Nanobody design against a small secreted protein from Bacillaceae

The target is a putative small secreted protein from Bacillaceae, or possibly one domain of it. Its site consists of a set of strands, their adjoining loops and part of a helix.

Target sequence: MSWRKFFIGVGVGFAAAYILNASLDKKMISSEKALALAKNAFKQSGPIVGSWIQTNPEKYEKDHFVYDVYKGGISRETEQYEFIIDAYTGKILETRKL

Starting nanobody (VHH): EVQLVESGGGLVQPGGSLTLSCAASGSTFSSYNMAWYRQAPGKKRELVAGIRSSGNPGYMDSVKGRFTISRDNAKNSVYLQMNSLRAEDTAVYYCTAIASDGGFLSGYGYWGQGTLVTVSS

Computed backbone of the complex, before any changes:
């Protein structure tokens, strides 16, 4: 049995497993978790009276990088904000006061 | 240039269900984000749910799990399925078409005249 055939088979299997593992190693946080993280961040500067978030992530380009994000909003008594939050890390990428 | 007509409001008991419909006329419905707002007596108008042109829905946390927004671009319509209704859901519900890509809280553009939902025993 040729060791070259073994290496070719292992190499193909490793490449496929590597691509599959890279695809499966990242898990998005849920929209509910993302909203909770955003609410916690906004609560630092005042009480919240309402909040919303998109159910599904979408693609968002910033600084030549493409992110998977949730878009959502935070309401206070007199202020309203919209935010864009990274669906993998939970970091807020953008905020906009309305 | 977009006209919106809401329907489906009415009187319902607590725990009941209603489906609101919003029919749009005019061009380019499929390019608008759509939303439902509500205004209870003596209260400010508030966002309930929105749906982007892509079909990606979003909900105020007070209605999440009870309300479902959907759209049918072929019928130029948006719907709000309201389940497990509570007295605090009593309001006039407004459909709106949002031209901005900023989100669902920026309620400018086109508005319907509203449909009344009353939740009372």
């Amino acid at each position: 049995m040729s060791w070259r055939k073994f290496f070719i088979g292992v190499g193909v299997g490793f490449a496929a497993a590597y691509i599959l593992n890279a695809s499966l190693d990242k898990k998005m946080i849920s929209s509910e978790k993302a909203l909770a993280l955003a609410k916690n961040a906004f609560k630092q500067s005042g009480p919240i009276v309402g909040s919303w978030i998109q159910t599904n992530p979408e693609k968002y380009e910033k600084d030549h990088f493409v992110y998977d994000v949730y878009k959502g909003g935070i309401s206070r008594e007199t202020e309203q904000y919209e935010f864009i939050i990274d669906a993998y890390t939970g970091k807020i990428l953008e905020t906009r006061k309305l | 240039e977009v006209q919106l007509v809401e329907s489906g409001g009415g009187l319902v008991q607590p725990g009941g269900s209603l489906t609101l419909s919003c029919a749009a006329s005019g061009s380019t419905f499929s390019s608008y984000n759509m939303a439902w707002y509500r205004q209870a007596p003596g209260k400010k108008r508030e966002l309930v749910a929105g749906i982007r042109s892509s079909g990606n829905p979003g909900y105020m946390d007070s209605v999440k799990g009870r309300f479902t927004i959907s759209r049918d671009n072929a019928k130029n319509s948006v719907y709000l399925q309201m389940n497990s209704l509570r007295a605090e859901d009593t309001a006039v519900y407004y459909c709106t078409a949002i031209a901005s890509d900023g989100g669902f809280l920026s309620g400018y553009g086109y508005w319907g005249q509203g449909t009344l939902v009353t939740v009372s025993s």

Numbering is sequential along each chain and follows no antibody scheme. All structures and binding outcomes here are computed rather than measured, reflecting how a model rates each predicted interface.

At the start, binder CDR2 lies along target I53 to E58, framework D61 and K64 reach the target helix, and binder L47 and L105 rest on target W52. Each mutant changes one binder residue in the running best, initially the starting nanobody, and the change is carried forward only if the prediction improves.

1. What does F104I do in CDR3, where the phenylalanine only grazes target E82? Result: The mutant scores far below the running best, and no reliable binding pose emerges. A branched aliphatic side chain may be a poor substitute for a flat ring, although so faint a contact does not explain the size of the drop.

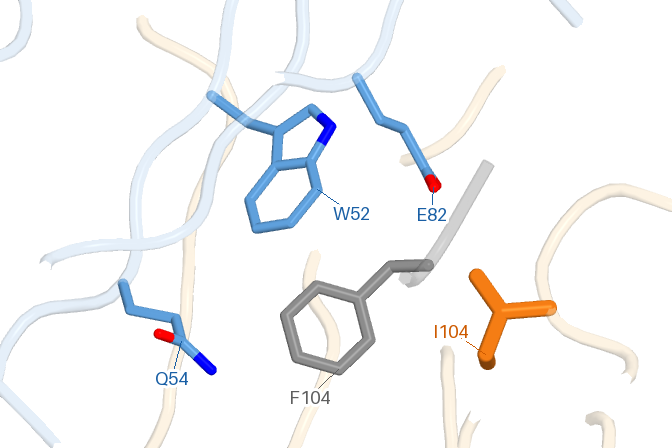
F104I laid onto the earlier design's pose, with the old side chain gray, the new one orange and target W52, Q54 and E82 blue. These views use one predicted model apiece and draw its polar contacts as dashes; some don't hold up in repeat predictions, and the text doesn't count them.

2. Binder Y59, in CDR2, shares a backbone hydrogen bond with target I53. How does Y59F fare? Result: The change is predicted to be tolerated, with no real gain, so tyrosine stays. F59 only brushes target S51, W52, I53 and T55, while binder M60 gains contact with target S51 and binder L105 with target G73. The tyrosine hydroxyl appears dispensable.

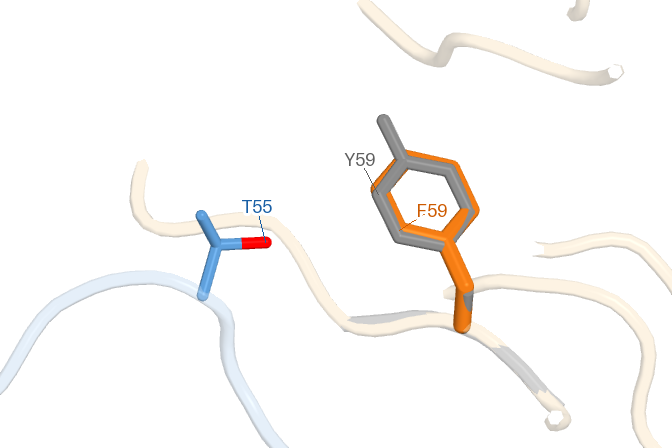
Y59F beside target T55.

3. Binder N56, in CDR2, lies against target Q54 and N56 and hydrogen bonds to the latter's backbone. What follows from N56H? Result: This is a much poorer predicted binder, which cannot be placed on the target with confidence. Histidine can also form hydrogen bonds, but its ring probably does not fit where the smaller amide sits.

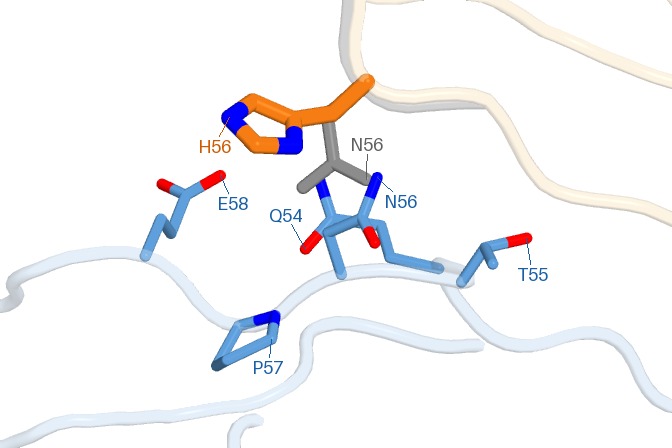
N56H laid onto the earlier design's pose, with target Q54 through E58.

4. What is the effect of R52L, at a CDR2 arginine that forms a salt bridge with target E58 but also sits near the positive charge of target K71? Result: The predicted effect is strongly negative, and the pose becomes uncertain. Leucine is short and uncharged, so losing the salt bridge likely costs more than any relief from repulsion returns.

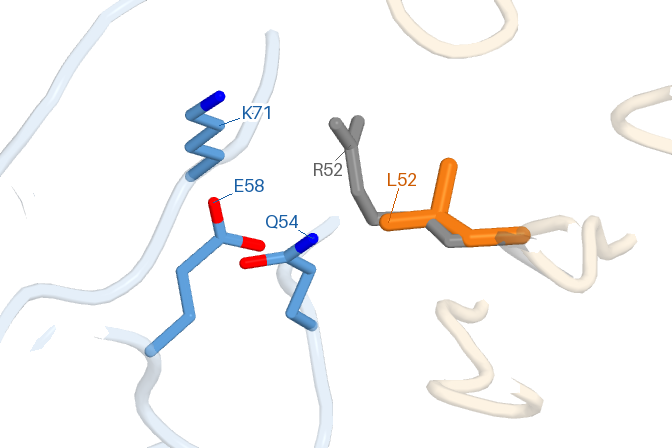
R52L with target Q54, E58 and K71.

5. Binder G58, in CDR2, makes only glancing contact with target I53 and Q54. What happens with G58A? Result: The mutant outperforms the starting design in silico and becomes the running best. A58 settles against target W52 and Q54. In the framework, K44 gains a hydrogen bond to the backbone of target E77, D61 meets target L35, and K64 packs against target E32. The added methyl group plausibly fills a small gap and helps seat the nanobody.

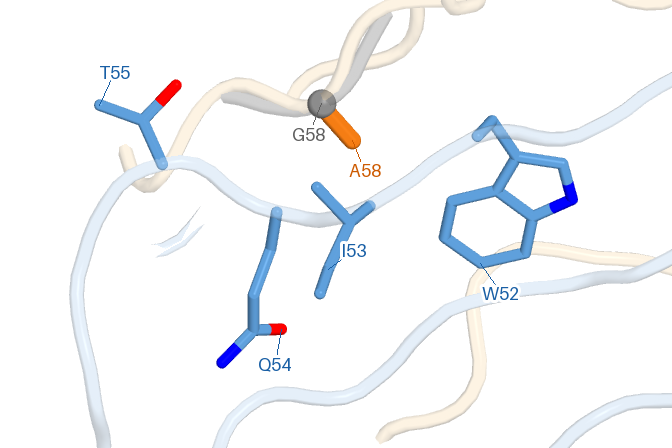
G58A with target W52, I53, Q54 and T55.

6. With A58 in place, binder N56 keeps its earlier contacts and also hydrogen bonds to the side chain of target N56. How does N56D compare? Result: It scores far below the running best and has no dependable pose. Aspartate is nearly the same size as asparagine, which points to chemistry as the likely cause: it lacks the amide's hydrogen bond donor and brings a negative charge near target E58.

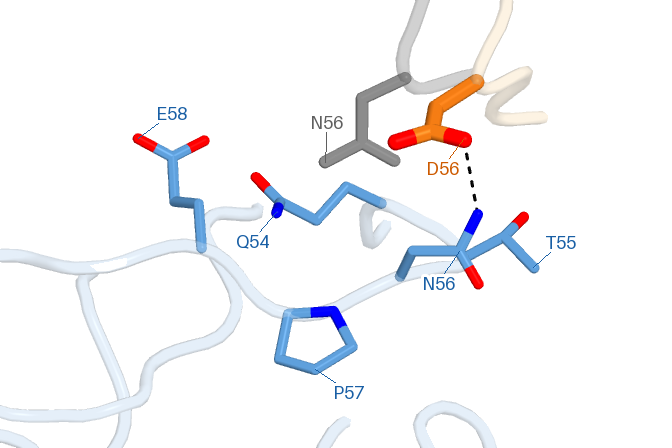
N56D alongside target Q54 through E58.

7. What does N56F make of the same CDR2 position, where the amide meets target Q54 and N56? Result: The change is predicted to be severely damaging, leaving the arrangement of the complex in doubt. Phenylalanine's side chain cannot replace the amide's hydrogen bonds, and it is probably too bulky for this polar spot.

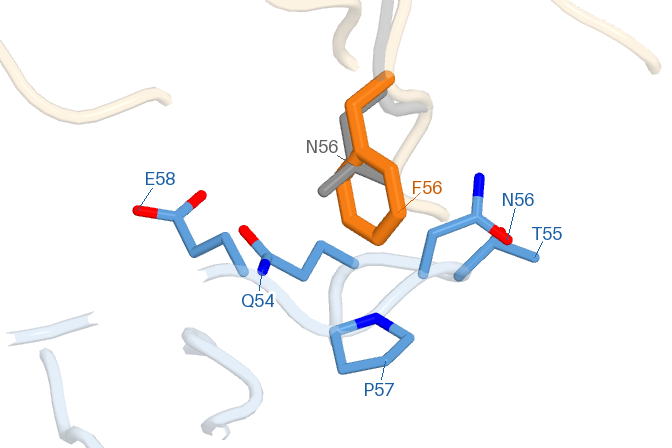
N56F laid onto the earlier design's pose, near target Q54 through E58.

8. How does Y59A affect CDR2, where the tyrosine pairs with target I53 through its backbone? Result: The mutant underperforms badly in silico. A59 makes only light contact with target S51, W52 and I53, and binder D61 loses its contact with target L35. Since phenylalanine is tolerated here, the aromatic ring seems to matter, perhaps by supporting this stretch of the binder.

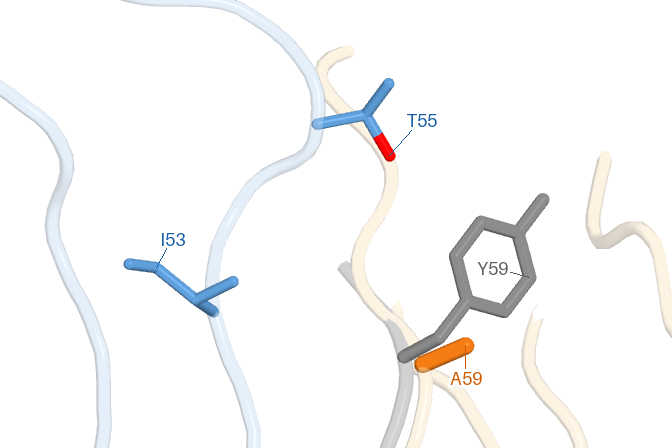
Y59A with target I53 and T55.

9. Binder P57, in CDR2, rests against target T55 and hydrogen bonds to it through the backbone. What comes of P57E? Result: It is a far poorer predicted binder. E57 keeps the hydrogen bonds but loses the packing. Binder Y59 now leans on target T55, and binder D61 parts from target L35. The backbone bonds alone seem insufficient, and proline may supply both a snug fit and rigidity.

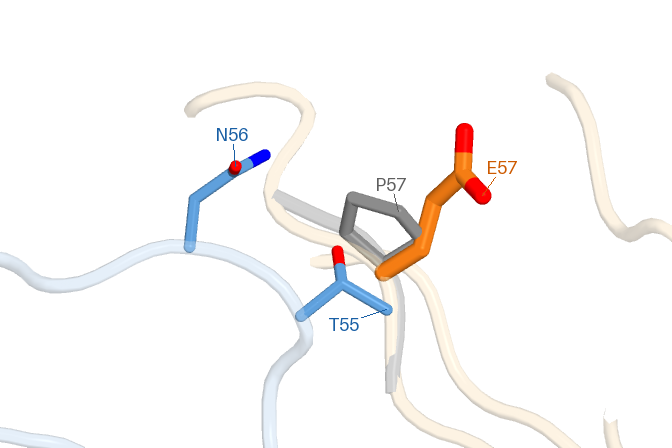
P57E with target T55 and N56.

10. What does G102L do at a CDR3 glycine that has no consistent contact with the target? Result: The predicted effect is negative and large. L102 merely skims target E82 and R96, while binder L105 loses its packing with target W52 and binder D61 with target L35. A bulky nonpolar group probably suits these charged neighbours poorly and shifts the loop.

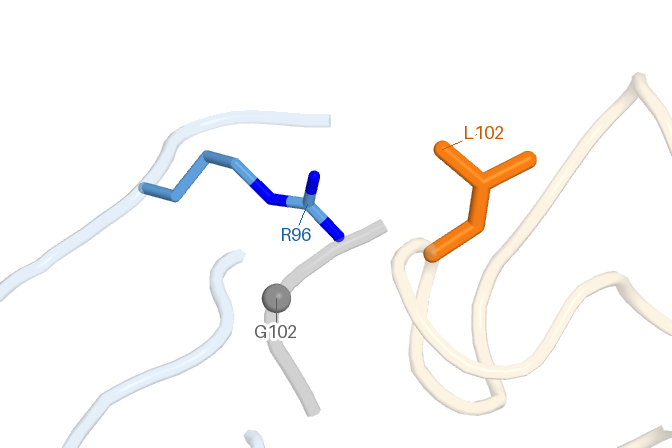
G102L near target R96, with the old binder laid onto the new pose.

11. Next along CDR3, G103 lightly touches target K71. How does G103Q turn out? Result: The mutant scores far below the running best, with no convincing placement on the target. That light contact explains little, but the loop may need a backbone bend that glycine adopts most easily.

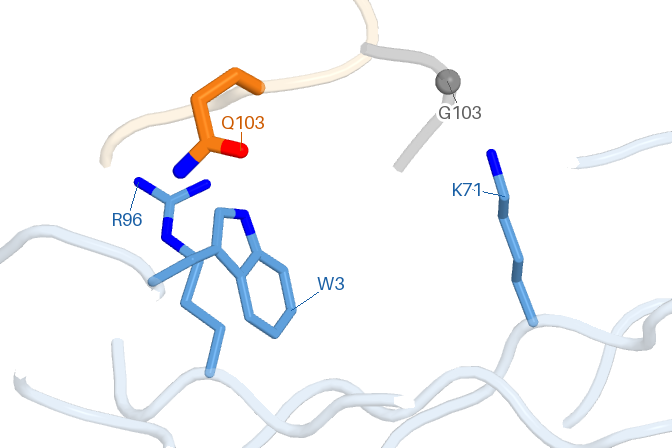
G103Q laid onto the earlier design's pose, with target W3, K71 and R96.

12. Binder A99, in CDR3, makes no lasting contact with the target. What is the outcome of A99T? Result: The change is predicted to be advantageous, and it joins G58A in the running best. T99 has no regular target partner either, so contacts do not account for the gain. Its branched side chain might help shape the loop from within.

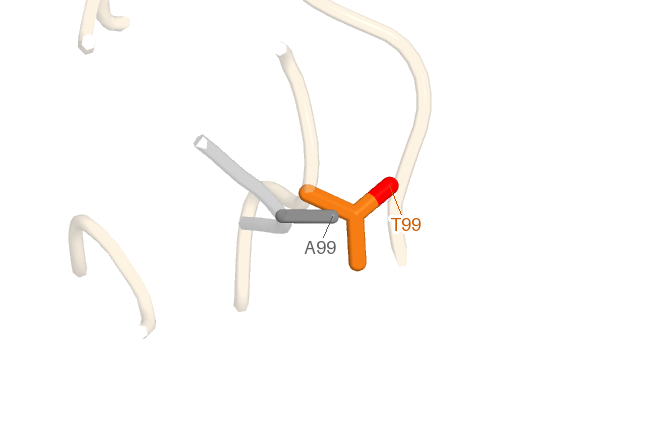
A99T, with no target residue close enough to be drawn.

13. Binder S106, in CDR3, sits against target E82 and hydrogen bonds to it through both side chain and backbone. What does S106N do? Result: It underperforms by a wide margin in silico. N106 holds no stable contact with the target, and the backbone of binder L105 also loses its bond to target E82. Serine's short hydroxyl probably lets the loop gather around the carboxylate in a way the longer amide cannot.

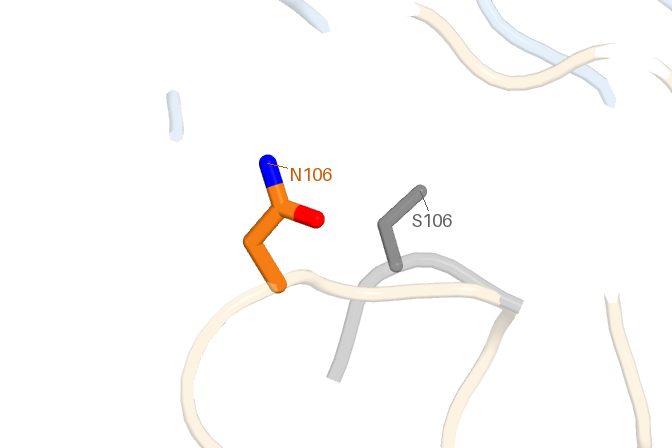
S106N with the old binder laid onto the new pose and no target residue near enough to draw.

14. How does G102S fare, at the CDR3 glycine that still lacks a regular target partner? Result: The mutant is a better predicted binder, making G58A/A99T/G102S the running best. The backbone of S102 hydrogen bonds to target R96, and binder S106 gains a hydrogen bond to target W52. Neither bond uses the new hydroxyl, so serine may act by settling the loop's shape, while being small and polar enough to avoid the disturbance seen with leucine.

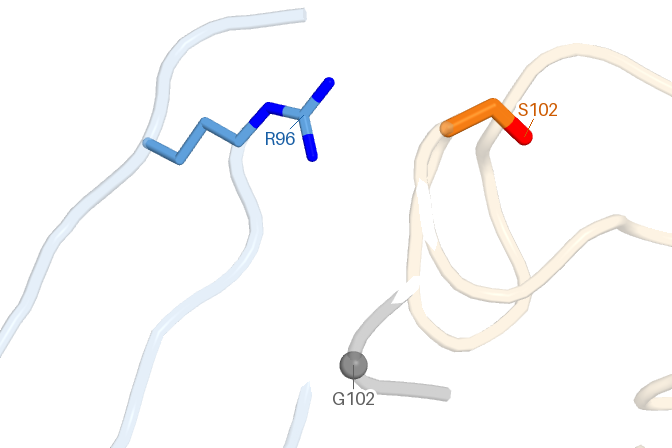
G102S near target R96, with the old binder laid onto the new pose.

15. Binder N56 still packs against target Q54 and N56 and hydrogen bonds to the latter. What happens with N56L? Result: The predicted effect is sharply negative, and no trustworthy pose is found. Leucine is close to asparagine in size but nonpolar. Taken with histidine, aspartate and phenylalanine, this suggests that the position needs both the compact shape and the hydrogen bonding of a neutral amide.

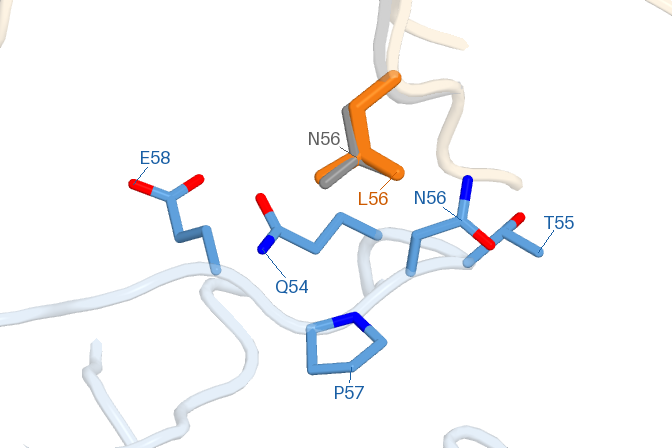
N56L laid onto the earlier design's pose, beside target Q54 through E58.

16. In the running best, binder F104 now nestles among target W52, K71, E82 and I84, with a backbone hydrogen bond to target E82. What does F104W bring? Result: The mutant scores far below the running best. W104 lies against target E82, F83, I84 and R96, giving up target W52, K71 and the backbone bond. Binder S106 loses its bond to target W52, although binder D61 gains a backbone pairing with target S51. The larger ring probably cannot occupy the same space, and since isoleucine also fares poorly, phenylalanine's particular shape seems to count.

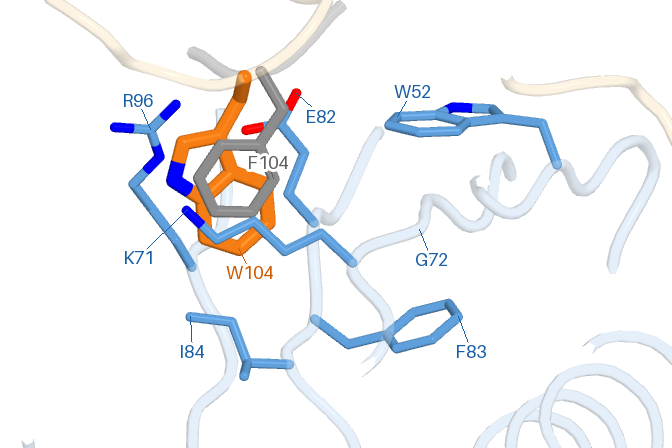
F104W among target W52, K71, E82, F83, I84 and R96.

17. What is the effect of S106R, now that this CDR3 serine hydrogen bonds to both target W52 and E82? Result: The change is predicted to be highly damaging. R106 forms no salt bridge with target E82, instead lying against target L98 near the positive charge of target R96. Binder F104 loses packing with target K71 and E82, and binder R52 loses a hydrogen bond to target Q54. New bonds from binder D61 to target S51 and binder S102 to target R96 do not compensate. As with asparagine, a longer side chain likely disrupts the fit around target E82, here with repulsion added.

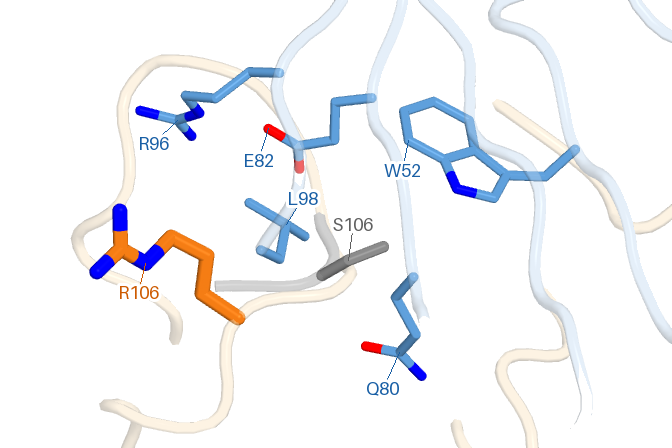
S106R with target W52, Q80, E82, R96 and L98.

18. Binder L105, in CDR3, leans on target W52 and bonds to target E82 through its backbone. How does L105P compare? Result: It is a much poorer predicted binder, without a well-defined pose. Proline has no backbone NH to donate and restricts the chain, so it probably removes the hydrogen bond along with leucine's packing.

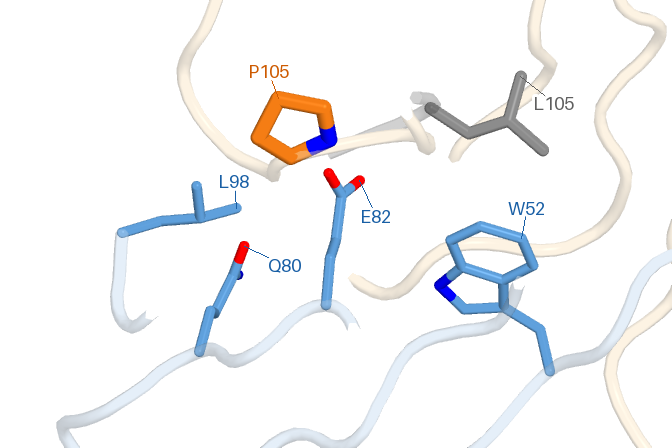
L105P laid onto the earlier design's pose, with target W52, Q80, E82 and L98.

The best design overall is G58A/A99T/G102S. It scores far above the starting nanobody in predicted binding, and its interface is modelled with moderate confidence.

Final sequence: EVQLVESGGGLVQPGGSLTLSCAASGSTFSSYNMAWYRQAPGKKRELVAGIRSSGNPAYMDSVKGRFTISRDNAKNSVYLQMNSLRAEDTAVYYCTAITSDSGFLSGYGYWGQGTLVTVSS

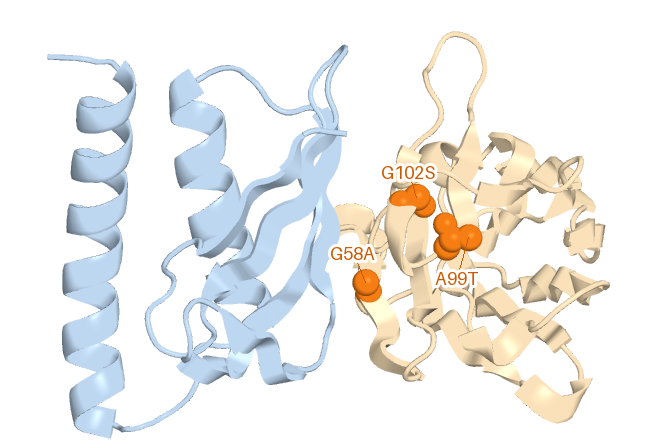
The whole final complex, with the target pale blue, the binder pale orange and the side chains of G58A/A99T/G102S as orange spheres.

Against this target, the predictions favor a CDR2 that fits closely along target W52 to E58. That means arginine at binder position 52 to pair with target E58, asparagine at 56 to bond with target N56, proline at 57 against target T55, alanine at 58 against target W52 and Q54, and an aromatic ring at 59. Framework K44, L47, D61 and K64 extend the modelled interface, though none is tested by a change of its own.

In CDR3, they favor a loop that packs around target W52 and offers hydrogen bond donors to target E82, with phenylalanine at binder position 104, leucine at 105 and serine at 106. Threonine at 99, serine at 102 and glycine at 103 are also preferred, possibly for the shape they give the loop.

The predictions weigh against replacing the binder's amide at 56, removing the charge at 52 or the rings at 57 and 59, adding bulk at 102, 103 or 106, resizing 104, and putting proline at 105. The predicted gains all come from small enlargements of glycine or alanine residues that had little or no contact with the target.